# Redesigning a minibinder's contacts with a NUDIX hydrolase

A protein surface that mixes charged and nonpolar groups poses a double problem: a binder must cover the greasy side chains without stripping water from charges that it cannot pair. This site on a NUDIX hydrolase from Alphaproteobacteria was such a surface, with a largely hydrophobic loop lying among arginines, glutamates and a phenylalanine.

Target sequence: MVNRLSLGDSDGDQRQEDESIAKQQSKSGTVRVQYGALPYRRNEAGEVEVLLLTSRTRRRWIIPKGWPIKGLKPAKSAAREAFEEAGVRGVISGKPLGRFTYNKLLDEDGRAVICEVTVFSLTVKRQLKVWPEVEQRETRWVAASEAGALTDEDGLRPILEAFSVKMEAKRKLVPKQRAEEAKVSE

Starting minibinder, 93 residues: HKLTPEEKKAKDKFEFKVYKMILKNLGEELGEVTEGKLDLEKDEYKALKNLLKRIYKAVGDLSEKNRKELRGMVNSNMKIVDKYIKKEEAKEQ

Predicted complex (target, then binder):
Amino acid sequence: MVNRLSLGDSDGDQRQEDESIAKQQSKSGTVRVQYGALPYRRNEAGEVEVLLLTSRTRRRWIIPKGWPIKGLKPAKSAAREAFEEAGVRGVISGKPLGRFTYNKLLDEDGRAVICEVTVFSLTVKRQLKVWPEVEQRETRWVAASEAGALTDEDGLRPILEAFSVKMEAKRKLVPKQRAEEAKVSE
Amino acid sequence: HKLTPEEKKAKDKFEFKVYKMILKNLGEELGEVTEGKLDLEKDEYKALKNLLKRIYKAVGDLSEKNRKELRGMVNSNMKIVDKYIKKEEAKEQ
């Protein structure tokens, strides 16, 4: 007889939890708050890579993000989500890179809420081999310059593109690299 | 819903490999914690504990031999995680 394999039970549990959290946060109206982390590192050539991961249900390329965590400031909440979803640890900036919105489907009735995600950069010191959601999501390190084209979130794309430009400009301001570039320019 | 004997045997072999690799890698990382090379926060240990609980439940439908081996590995990792949760709780006094 046919197997009835379908979505995992974690997707069903997440939907109900999402609805409860969204209702608590919607006291002022229609927009819900989330915090996200943009994990980044530099490779051996000094190039910036960022981490993208798949969403659980639709397998869209996004960054780690989630609802505010009780007792944590916004940036720390984003860092916790990055640990739980992608196993990354490091230093989170308290200064936002930007914000984007997306529509989050809550249930089968077609209800959706607009979520506004505030994004913080996370300088990654280490990615663990095993983390809480290791079996639930695919993670991928990609060049920062390519991440905008890979993400499935239109609102995230400008943030990724601006971040790539900003980090390349910072690389050129490092004194050692400026000295070496001046030698080559002869 | 009902797997053939061959399908059940293949599923058992595959899941055993996957869970064993996860538990081995976690054991190596917890070894780094005990060596002082990795320092996690209490809530991070608690999140890893929840992963271990989920694995313990998930392997329940495997063959007896594979289930016992994987649950032994879960228990070994859990012992370390519980030790460090208690250590972090003591720091909060």

All structures and effects on binding were computational predictions, not measurements.

The starting binder met the target with two helices and the loop between them. Each variant was made from the current lead, initially the starting design, and compared with it.

## L51→K

Replacing L51 with lysine in binder helix 2 reduced predicted binding. Leucine had rested on target P132. Lysine touched target V130, W131 and P132, hydrogen-bonded to the P132 backbone and paired with E135, but binder A47 and L48 lost contacts with that loop. Those losses, or the cost of partly burying a charge, may have outweighed the gains. L51 was retained.

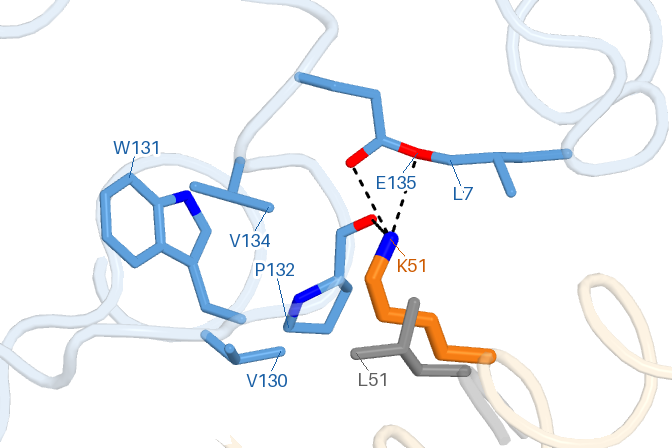
L51→K beside target V130, W131, P132 and E135, with the old side chain gray, the new one orange and target residues blue. Dashes in these pictures mark polar contacts in a single prediction; the text follows the consensus of the predictions, so the two can differ.

## L38→F/E44→K

Combining L38→F in the binder's loop with E44→K in helix 2 gave a far poorer predicted binder, which was discarded. L38 had lain against target R126 and L128, while E44 had touched target F83 and formed a salt bridge with R89. The variant could not be placed reliably. Repulsion between lysine and R89 was plausible, but the substitutions were not tested separately.

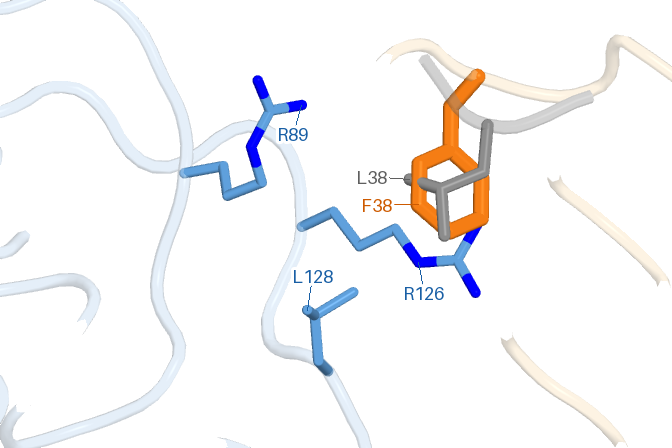
L38→F near target R89, R126 and L128, with the variant superimposed on the earlier pose.

## E44→I

With E44→I alone, the modelled interaction became much weaker, and no dependable binding geometry emerged. Isoleucine offered nonpolar surface for target F83 but no charge for R89, suggesting that the salt bridge mattered. The glutamate stayed.

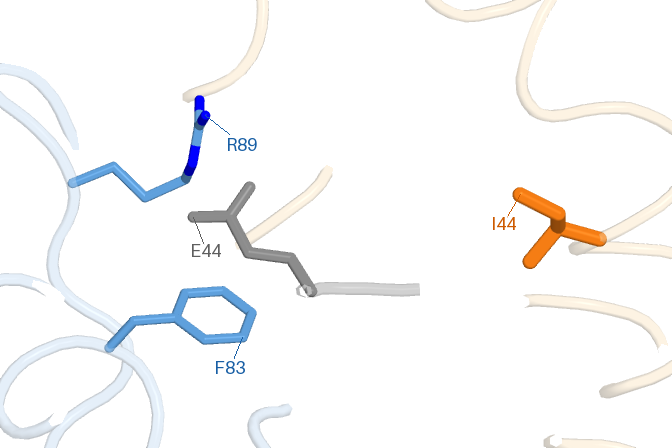
E44→I near target F83 and R89, with the variant overlaid on the earlier pose.

## R54→I

The helix 2 substitution R54→I was predicted to destabilize the complex greatly. Arginine had donated a hydrogen bond to the backbone of target P132 and paired with E135. A short hydrocarbon could do neither, which may explain why the binder's placement became uncertain. R54 was kept.

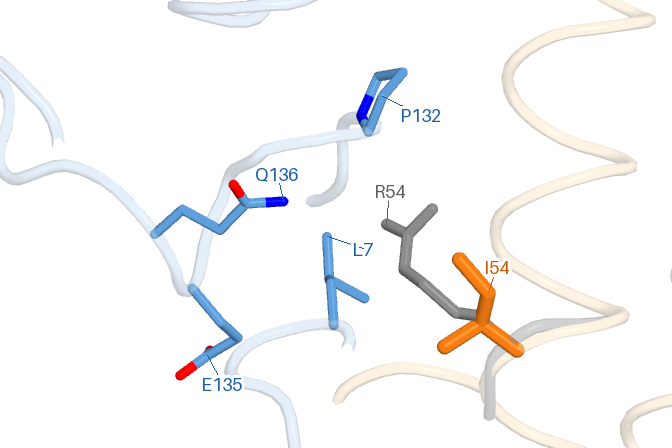
R54→I with target L7, P132, E135 and Q136.

## E28→D

Shortening E28 to aspartate in helix 1 improved predicted binding. Glutamate had formed a salt bridge with target K129, whereas aspartate, one methylene shorter, made no persistent contact. The contacts did not explain the gain, but this variant became the current lead.

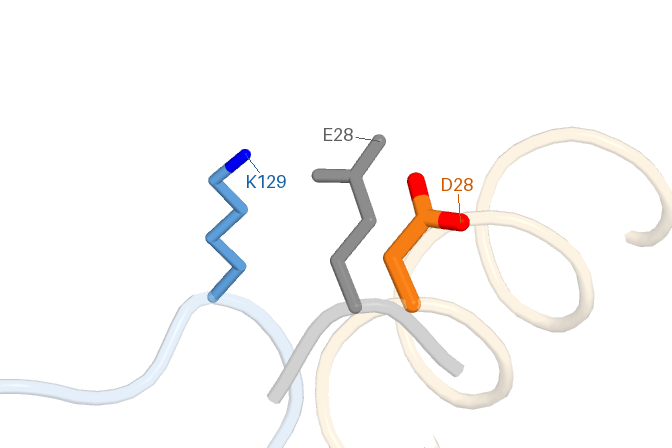
E28→D beside target K129.

## E15→G

The E15→G variant was inferior by the score and was set aside. In helix 1, E15 had leaned on target L5. Glycine gave up that contact, and binder Y19 also lost its packing against target L7. Glycine's flexibility may additionally have loosened the helix.

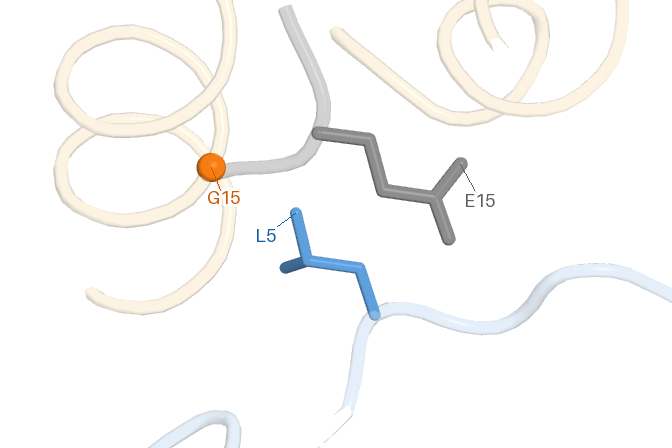
E15→G beside target L5.

## E44→Y/A58→T

Together, E44→Y and A58→T in helix 2 sharply reduced predicted binding, and neither was adopted. Tyrosine removed the charge that had paired with target R89, while threonine enlarged a residue that had only grazed target G8. Without a trustworthy pose the cause remained unclear, although the result matched the earlier losses of E44.

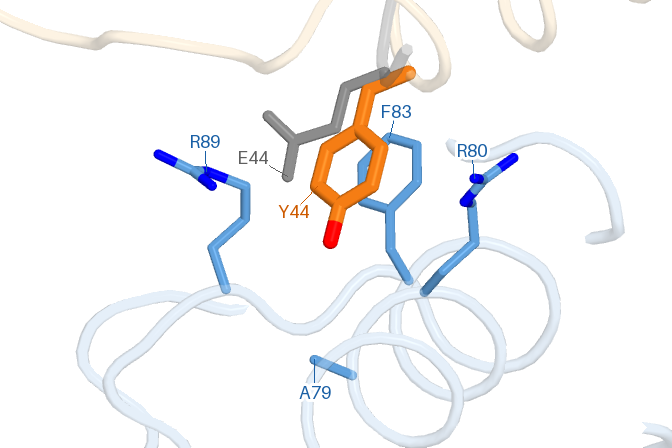
E44→Y among target A79, R80, F83 and R89.

## I22→L

Exchanging I22 for its isomer leucine in helix 1 strengthened the modelled interaction. Isoleucine had packed against target V130 and E135; leucine only brushed these and target L5 and V134. Binder R54 gained contact with target L7, while binder A47 and L48 lost their packing on target P132 and W131, respectively. The different branching may have let the helices settle more favorably. L22 was carried forward.

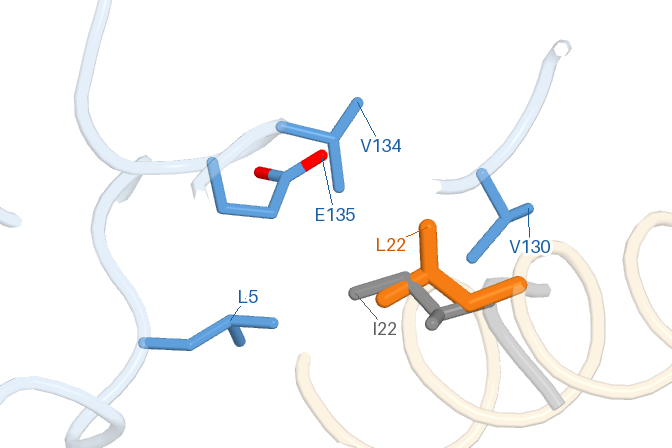
I22→L among target L5, V130, V134 and E135.

## E44→I with L22 and D28 present

In the updated lead, E44→I again produced a much poorer predicted binder and was dropped. This time the contacts could be read: isoleucine still touched target F83 but had neither packing nor a salt bridge with R89, and binder L38 lost contact with target L128. Nonpolar contact with F83 apparently could not replace the charge pair.

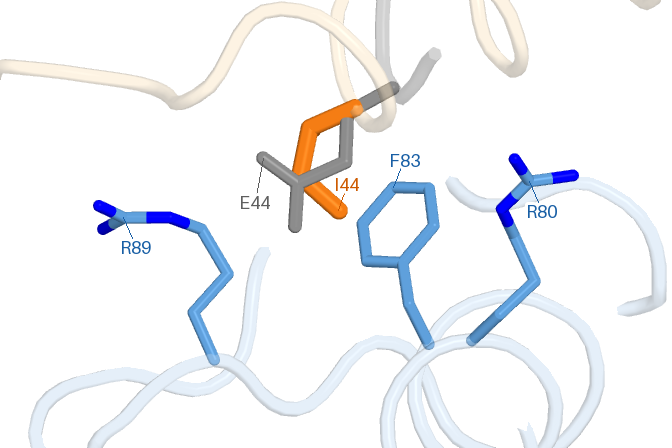
E44→I with target R80, F83 and R89.

## N25→R/E29→D

The helix 1 pair N25→R/E29→D was predicted to stabilize the complex, and both entered the current lead. Arginine lay against target K129, as asparagine had. Aspartate lost glutamate's salt bridge with target R126 but preserved the packing on L128 and K129 and the hydrogen bonds to the K129 and V130 backbone. Binder E32 gained a salt bridge with target K129. That pairing may have helped, though neither substitution could be credited alone.

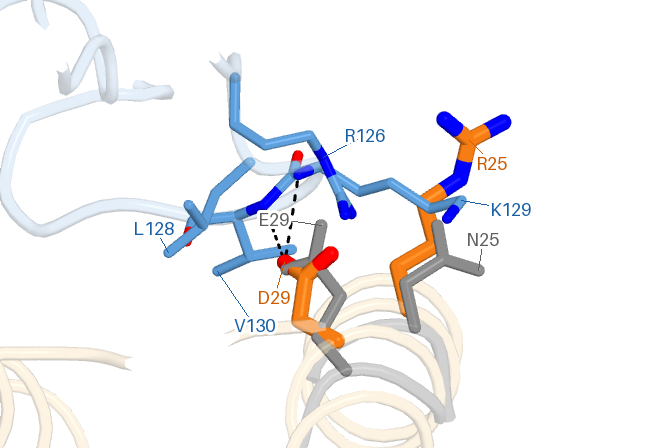
N25→R/E29→D alongside target R126, L128, K129 and V130.

## M21→K

Predicted binding was essentially unchanged by M21→K in helix 1. Neither side chain engaged the target steadily, so the new charge probably stayed in water. The lead kept M21.

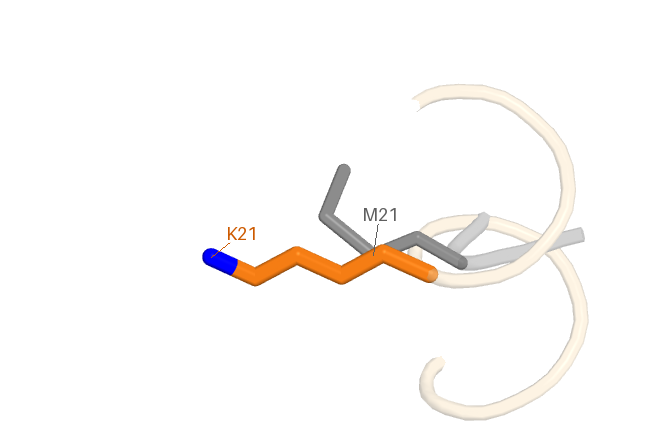
M21→K, with no target residue near enough to draw.

## F14→E/D29→F

The helix 1 variant F14→E/D29→F was far inferior by the score and was abandoned. F14 had packed against target N3 and R4, and D29 had hydrogen-bonded to the target loop's backbone, which a phenylalanine side chain cannot do. Either loss could have been responsible, and the predicted arrangement was too uncertain to distinguish them.

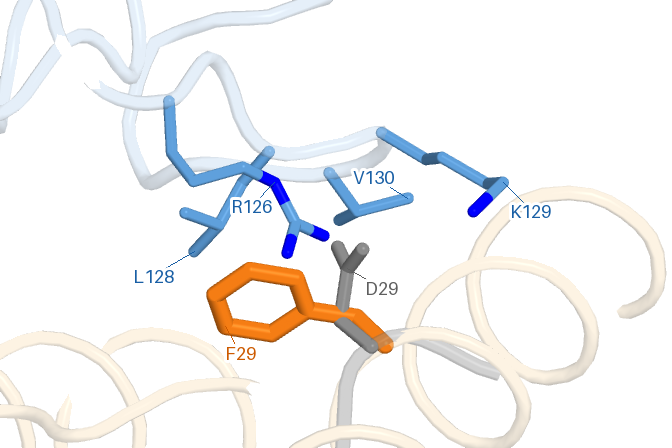
D29→F near target R126, L128, K129 and V130, with the variant superimposed on the earlier pose.

## D43→W

Introducing D43→W in helix 2 yielded a better predicted binder, which became the current lead. Aspartate had touched target R80 and formed a salt bridge with it; tryptophan packed against both R80 and F83. The salt bridge from binder E41 to target K76 also disappeared. A broad indole ring suits both arginine and aromatic neighbors, and its packing probably outweighed the lost ion pairs.

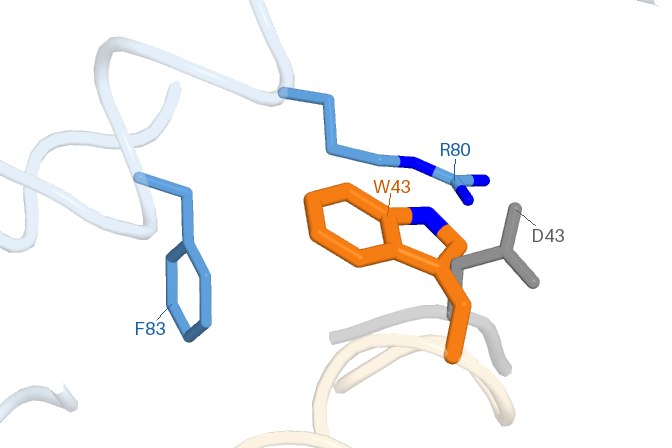
D43→W beside target R80 and F83.

## L40→Y

The modelled interaction weakened greatly with L40→Y in the binder's loop, so leucine stayed. It had rested on target R89, whereas tyrosine contacted L128 instead. Binder E44 and L51 lost packing on target R89 and P132, respectively, and binder E32 lost its salt bridge with target K129. The larger ring seemed to disturb the fit well beyond its own position.

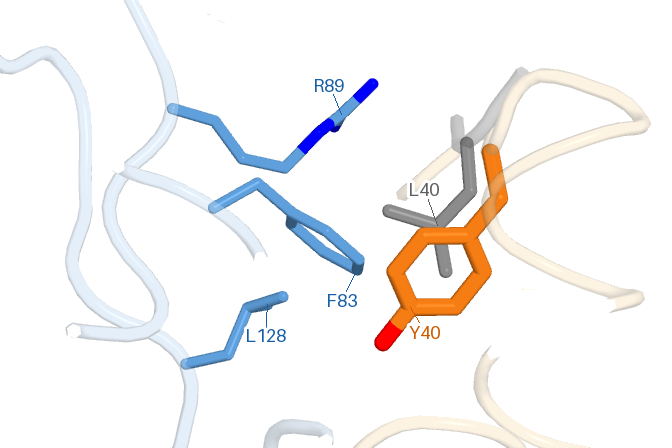
L40→Y among target F83, R89 and L128.

## R25→F/A47→I

Pairing R25→F in helix 1 with A47→I in helix 2 left predicted binding about the same, and the lead stood. Phenylalanine maintained contact with target K129. Isoleucine packed on target F83, E84 and P132, which alanine had only skimmed, and also reached R80. Binder Y19, L22 and L48 gained contacts with target S6, V130 and L128, respectively, but binder R54 lost its packing on target D9 and its hydrogen bond to P132. Gains and losses may have cancelled.

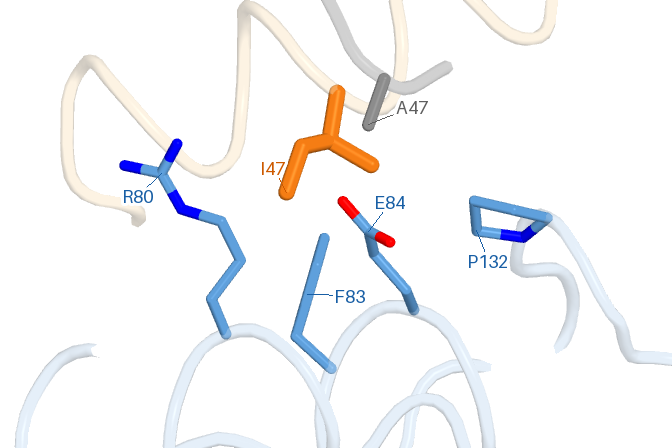
A47→I among target R80, F83, E84 and P132.

## E15→Q

The helix 1 variant E15→Q was comparable by the score and was not taken forward. Glutamate had lightly touched target S6, and glutamine was similarly close to losing touch with target R4, its only contact. The charge here appeared to matter little.

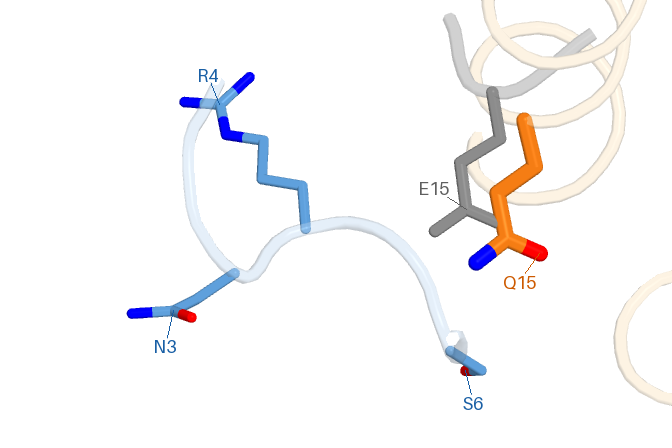
E15→Q near target N3, R4 and S6.

## The final design and the target's preferences

The best design carried I22→L/N25→R/E28→D/E29→D/D43→W. It was a far better predicted binder than the start, with a confidently modelled interface.

Final sequence: HKLTPEEKKAKDKFEFKVYKMLLKRLGDDLGEVTEGKLDLEKWEYKALKNLLKRIYKAVGDLSEKNRKELRGMVNSNMKIVDKYIKKEEAKEQ

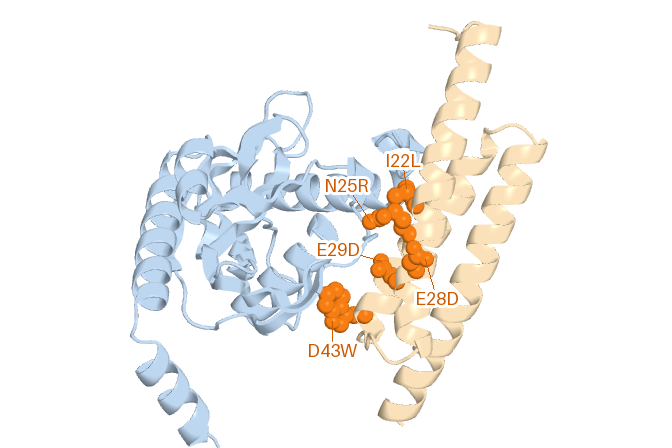
The final complex, with the target pale blue, the binder pale orange and side chains that differ from the start as orange spheres.

Around target R89, the predictions favored an acid at binder position 44 and leucine at 40, with tryptophan at 43 covering target R80 and F83. Along the target's loop, they favored a short acid at binder position 29 to hydrogen-bond to the backbone, alongside E32 pairing with target R126 and K129. Binder L26, L38 and L51 supplied nonpolar packing, and R54 offered a long hydrogen-bond donor to target P132.

The predictions argued against replacing binder E44 or R54 with a hydrophobic residue, and against tyrosine at 40, lysine at 51 or glycine at 15. They did not reward every ion pair: those at binder positions 28 and 43 were dispensable, whereas every variant lacking E44 was a far poorer predicted binder.